Student: The target is a DUF6883 domain-containing protein from Acidobacteriota, and the stretch shown may be just one domain of it. Its sequence is: MKLPNGDKAIVDLAKLLDYCLNPQHPRGRNKARVFASIGIQRAEAEYLRYALLVAAREGEAEPGGATAYGQRYTIDFGLARPSRTVRIRSSWIVRNGEELPRLTSCYVL
The binder is a 73-residue minibinder, and its starting sequence is: MSEEEKKEERKREARRQLRQLIANFIRLSIFMIIVGKRQGDSPETILRALKSHAKAFVGELRDLLKEVEKQQQ

Backbone model:
């Protein structure tokens, strides 16, 4: 299915800089290390944000479970890198009382 | 199949792969501009993202050229 309101998805750059691409983050550092191994570090955060926004608009969303906080979705997409295309898993939520999906995390598969 | 026919088939495949690579680069570039403008991002922000995208494209192109060279032995 398409992500609901995916053309208006929210990707907070701080989420990418401080969590997904932060090698010092307690829960995100392994994800950040794998991103760095394919040349995606903090300097590439805007590029990753744009790739995520394109995926939110054009990708196939798999609905997850509804939680106390909202409806979750997963979108897997390919990201071109110099040596190969890598698969990225992105996770999204539409919070209760809101209409727009927000990125919660992403990592290299 | 003769060696000349194999070489010609490899050339046709390489041209097809190159066309697909270029088409995908153009398509994704257009989507990135669309999403950047929808977000209200500055031209500078959009251009930085496109620069990284172009760098990845150049890497893919280099890999394709190396693969074609190996297949023509």
What does the site look like?

Tutor: It is mostly a helical face of the target. Y47, Y50, A51, L53 and V54 offer aromatic and greasy surface, while E46, R49, R57 and E58 add charge around it. Loop residues D7, K8 and A9 border the site, and so do A80, R81, P82 and S83, which run from a strand into a loop. The binder lays two helices on this. From helix 1, F31, M32 and V35 cover the greasy patch, R38 pairs with the target's D7, and Q39 bonds to A9 and R49. D41, in the loop between the helices, pairs with R49. From helix 2, T45, I46, A49, S52 and H53 lie along the two tyrosines.

Student: And how do we know which variants bind better?

Tutor: We only have predictions: both the structures and the rankings built on them are computed, and no binding has been measured.

Student: Let's start with M32I, in helix 1. What is M32 doing?

Tutor: It sits against the target's Y47 and Y50, in the middle of the greasy patch. The variant ranks far worse than the starting design, so M32 stays. With I32 the model no longer settles on a dependable placement, so there are no new contacts to read. A likely reason is shape: isoleucine is shorter than methionine and branched close to the backbone, so it may not fill the same space.

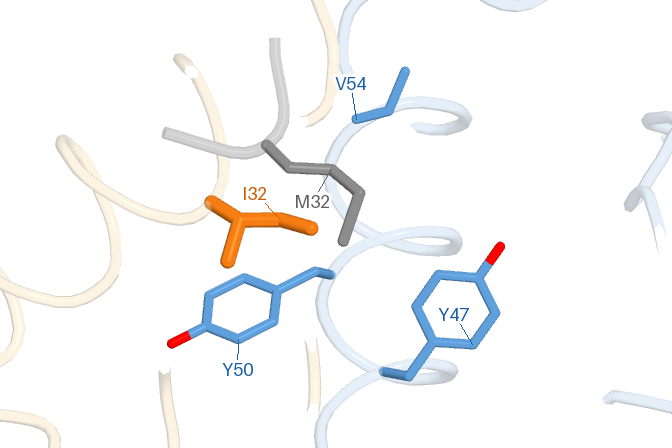
M32I near target residues Y47, Y50 and V54, with the old side chain in gray, the new one in orange and the target's residues in blue. Each close-up shows one of several predicted models, with close polar atoms joined by dashes; a bond that most other predictions lack is treated as absent in the text.

Student: Next is R48F, in helix 2. That removes a charge, doesn't it?

Tutor: It does. R48 forms a salt bridge with the target's E46. The variant comes out ahead in the prediction, and R48F is carried forward into the current lead. F48 now rests against E46 instead of pairing with it. Perhaps the salt bridge was worth little, since both charges must give up water to form it, and a large aromatic surface pays better here.

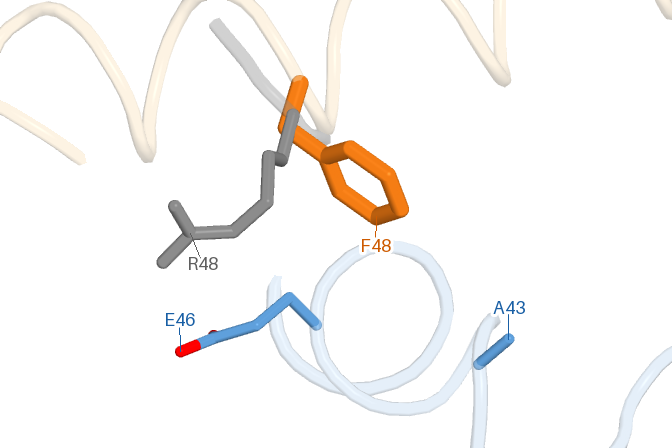
R48F near target residues A43 and E46.

Student: On that lead, what about L28F in helix 1?

Tutor: L28 makes only slight contact with the target's V54. The mutation leaves the predicted ranking about level, so L28 remains. Yet F28 touches more of the target: A51, V54 and L79. The contacts don't explain why that brings no gain; they only show that more contact need not mean a better rank.

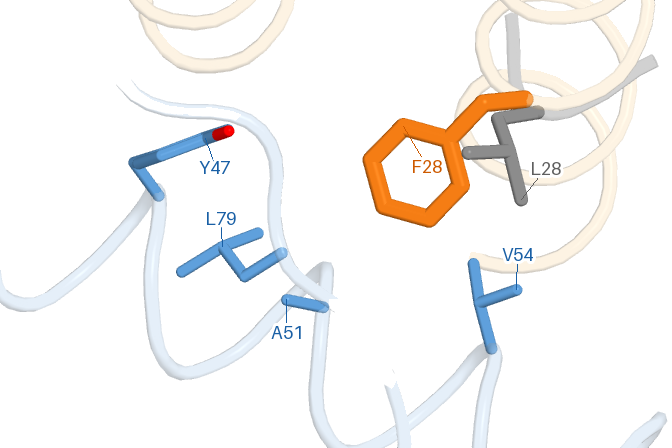
L28F near target residues Y47, A51, V54 and L79.

Student: Then K55Q, in helix 2?

Tutor: K55 just grazes the target's P82. Swapping its charge for a neutral amide makes no real difference to predicted binding, and K55 is kept. Q55 has no lasting contact with the target, which fits a position with little at stake.

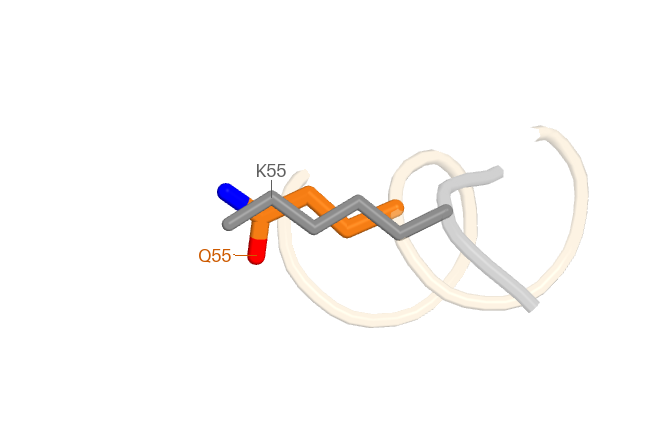
K55Q, with no target residue close enough to be drawn.

Student: Now position 28 with a different side chain, L28M. The old residue is still the leucine that grazes V54?

Tutor: Yes, L28 with its slight touch on V54. This variant is a better predicted binder than the current lead, so L28M joins R48F. M28 lies against the target's A51 and V54. Methionine is slim and flexible, which may let it follow this surface more easily than phenylalanine's rigid ring.

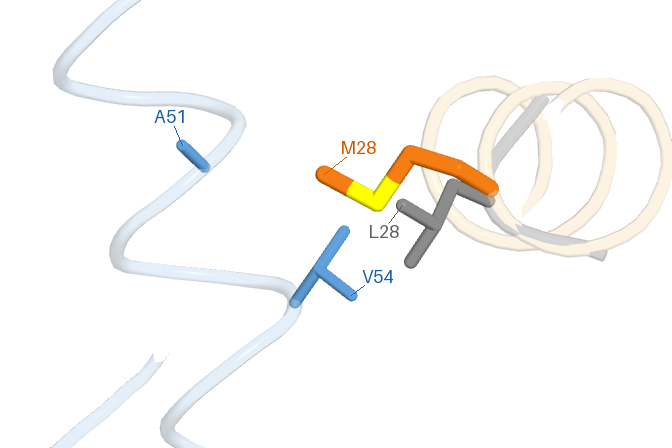
L28M near target residues A51 and V54.

Student: Q39R comes next, near the end of helix 1. What would be given up?

Tutor: Q39 hydrogen-bonds to the backbone of the target's A9 and to R49, and it also packs against L53. The mutation is predicted to diminish binding severely, and Q39 stays. R39 still touches L53, but its positive charge sits close to R49, also positive. D41's salt bridge with R49 disappears as well. Repulsion between the two arginines is the probable cause.

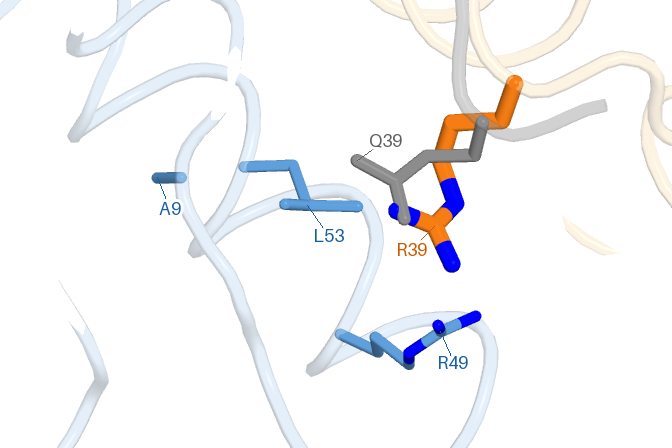
Q39R near target residues A9, R49 and L53.

Student: The next variant has two mutations in helix 2, A56V/D63R. What do the old residues touch?

Tutor: A56 packs against the target's A80 and R81, while D63 lies at the fringe of P82 and S83. Together the mutations are predicted to boost binding, and both enter the lead. V56 keeps its two partners and offers them more greasy surface. R63 now hydrogen-bonds to the backbone of P82 and S83 and packs against S83. Either change could plausibly help, but they were only tried together, so the credit can't be divided.

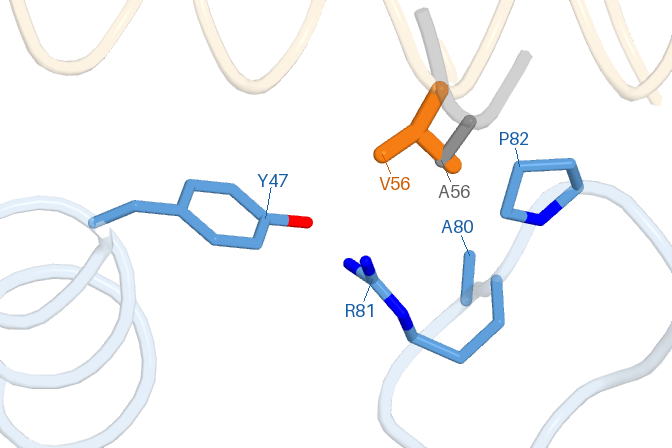
A56V, from the A56V/D63R variant, near target residues Y47, A80, R81 and P82.

Student: So the current lead carries R48F, L28M, A56V and D63R. What about I34K in helix 1?

Tutor: I34 packs against the target's R57. The variant ranks about the same as the lead, so I34 stays. K34 places a positive charge near R57's own, which one might expect to hurt. The contacts don't show why it doesn't.

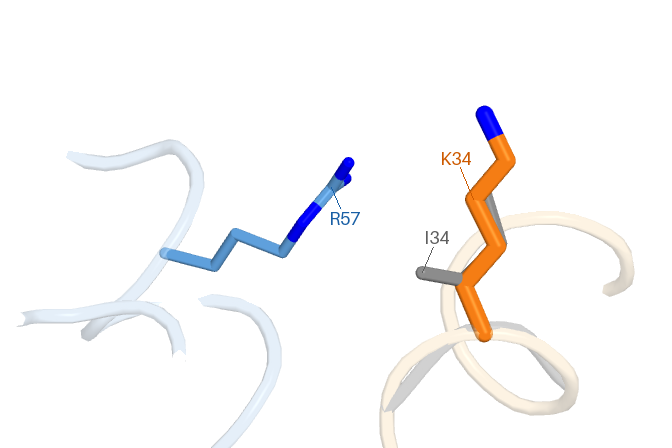
I34K near target residue R57.

Student: And E67I, far along helix 2?

Tutor: E67 has no lasting contact with the target, and neither does I67. Predicted binding holds steady, and E67 is kept. Trading charge for grease does little where the side chain meets nothing.

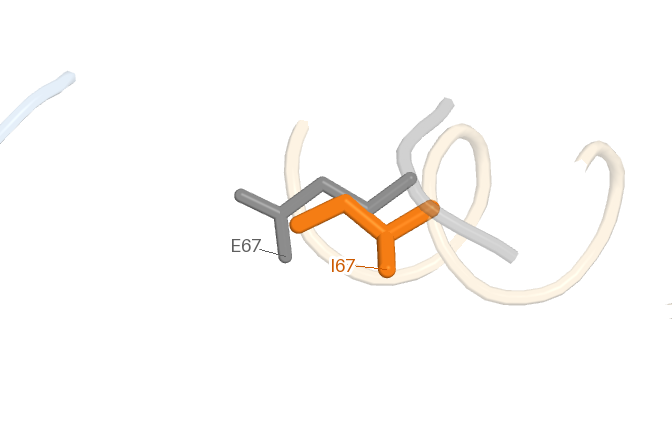
E67I, with no target residue close enough to be drawn.

Student: M32I/Q39R puts two helix 1 mutations together. The old contacts are the ones you described?

Tutor: Yes: M32 on the target's Y47 and Y50, and Q39 with A9, R49 and L53. The pair is predicted to destabilize the complex badly, so neither is adopted. The model offers no trustworthy placement for either new side chain. Each mutation ranked far worse alone on an earlier lead, so the result is in keeping with both, though this variant can't say which matters more.

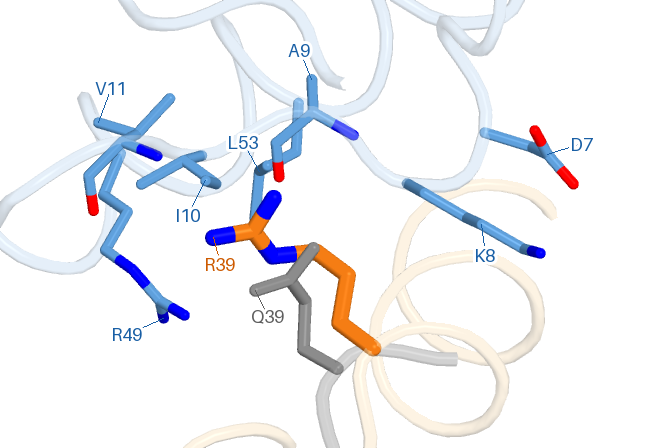
Q39R, from the M32I/Q39R variant, laid onto the earlier design's pose near target residues D7, K8, A9, I10, V11, R49 and L53.

Student: F48R/E60D restores the original arginine at 48 and shortens the acid at 60, both in helix 2. What is there now?

Tutor: F48 packs against the target's E46, and E60 against P82. The variant ranks worse than the lead, which keeps F48 and E60. Oddly, it gains charge pairs: R48 with E46, and D60 with R81. Elsewhere, M28 loses A51 and I34 loses R57. The drop agrees with the earlier gain from R48F, but E60D came along, so the blame can't be pinned on either one.

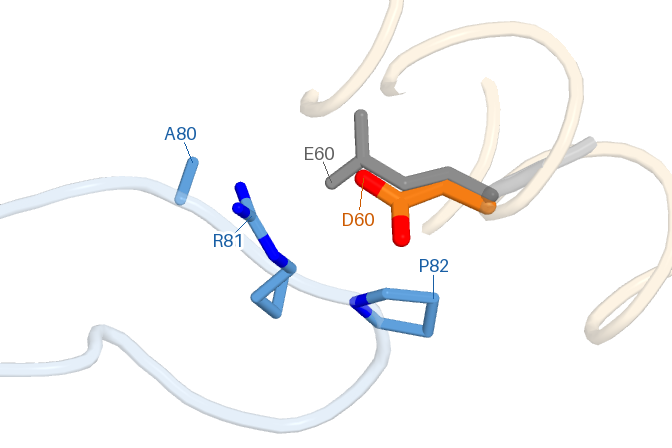
E60D, from the F48R/E60D variant, with the old binder laid onto the new pose near target residues A80, R81 and P82.

Student: D41E keeps the charge and only lengthens the side chain, in the loop. Does that matter?

Tutor: D41 has a salt bridge with the target's R49 and a hydrogen bond to Y50, despite sitting near the like-charged E46. The longer acid makes a far poorer predicted binder, and D41 remains. E41 gets no reliable placement. With the charge unchanged, the extra length is the likely problem.

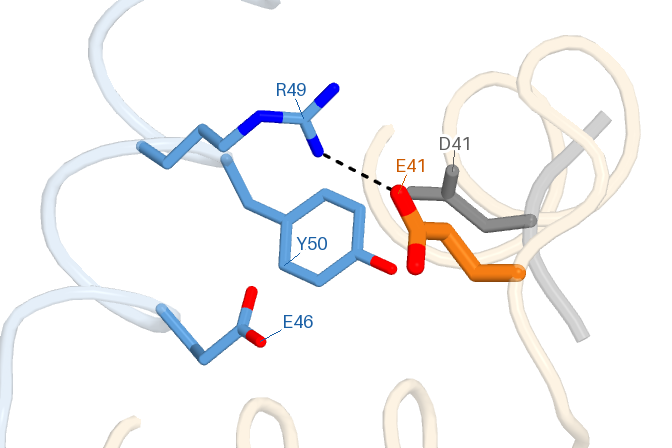
D41E near target residues E46, R49 and Y50.

Student: Q39R/H53N changes one residue in each helix. What does H53 do?

Tutor: H53 packs against the target's Y47, while Q39 holds A9, R49 and L53. The pair falls far behind in the prediction, and neither mutation is kept. The whole binder is placed differently: R39 now lies against Y50, and N53 has no lasting contact. With both changed and the pose shifted, this variant alone can't separate their effects.

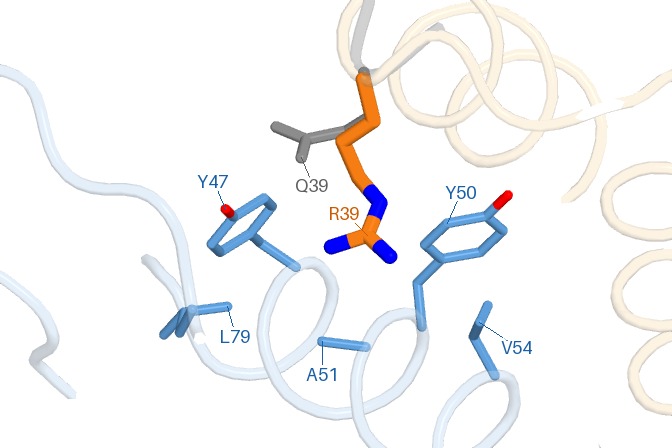
Q39R, from the Q39R/H53N variant, with the old binder laid onto the new pose near target residues Y47, Y50, A51, V54 and L79.

Student: V35I in helix 1 adds only one carbon. What does V35 touch?

Tutor: It packs against the target's Y50, L53 and V54. Even so, the variant ranks far worse, and V35 stays. I35 keeps L53 and V54 but loses Y50, and T45 and I46 lose Y50 too. The extra bulk probably doesn't fit in a tightly filled spot.

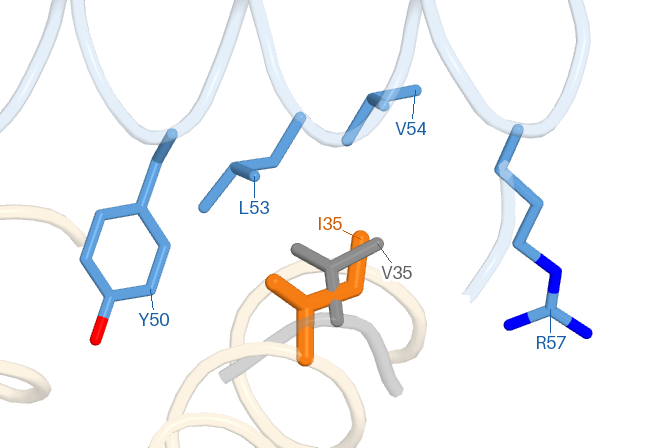
V35I near target residues Y50, L53, V54 and R57.

Student: Then H53N by itself?

Tutor: Here only H53's packing against the target's Y47 is at stake. The mutation is predicted to weaken binding greatly, so H53 is retained. N53 has no dependable placement. Asparagine is smaller and lacks an aromatic ring, which probably makes it a poor partner for a tyrosine.

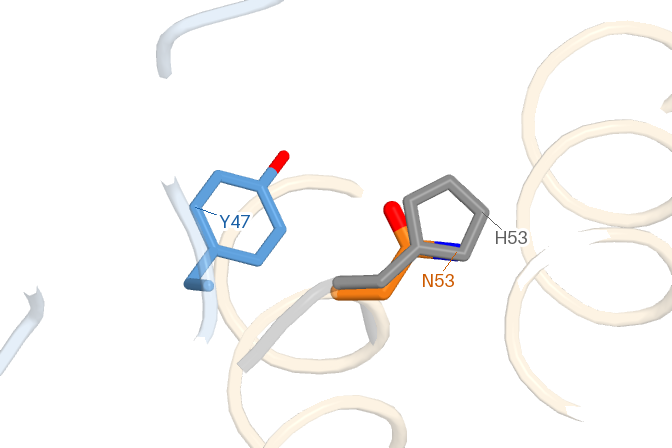
H53N near target residue Y47.

Student: And M32I alone, on the current lead rather than the starting design?

Tutor: M32 still packs against the target's Y47 and Y50. The variant is predicted to destabilize the complex strongly, and M32 stays. Once more I32 finds no settled position. The mutations gathered since the start don't rescue it, which suggests the poor fit belongs to the position itself.

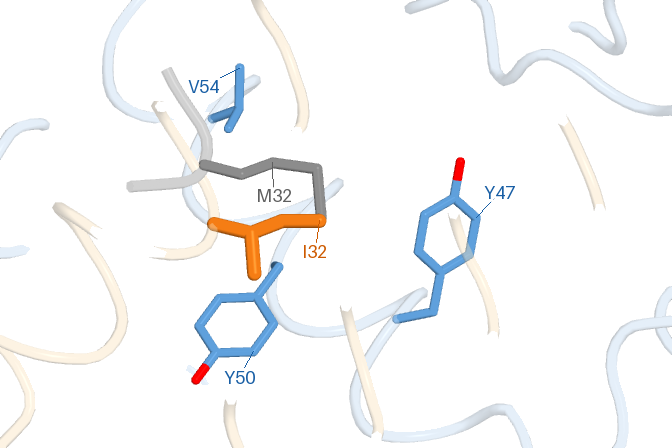
M32I on the later lead, near target residues Y47, Y50 and V54.

Student: Which design is the overall best, then?

Tutor: The one carrying L28M, R48F, A56V and D63R, which ranks far better than the start in the prediction. Its sequence is: MSEEEKKEERKREARRQLRQLIANFIRMSIFMIIVGKRQGDSPETILFALKSHAKVFVGELRRLLKEVEKQQQ

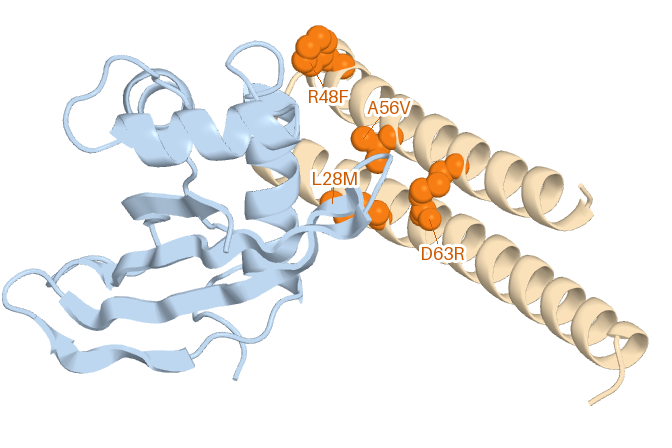
The whole final complex, with the target in pale blue, the binder in pale orange and the side chains that differ from the start as orange spheres.

Student: What does this target want from a binder?

Tutor: The predictions favor a close fit over the target's Y47, Y50, L53 and V54. That means methionine at 32, valine at 35 and histidine at 53; isoleucine at 32 or 35, or asparagine at 53, costs a great deal. Beside R49, they favor a neutral glutamine at 39 and the short acid aspartate at 41. Avoid arginine at 39 and glutamate at 41.

At 28, flexible methionine beats leucine, while phenylalanine only matches it. At 48, phenylalanine beats arginine against E46; the reversal points the same way, but less surely, because E60D came with it. Near A80 to S83, valine at 56 and arginine at 63 look favorable as a pair, with their shares unknown. Positions 34, 55 and 67 tolerated the one change each was given, so they offer freedom but no demonstrated gain. The broader lesson is that added contacts or charge pairs don't guarantee a better rank, and that even a one-carbon change can be costly where the fit is tight.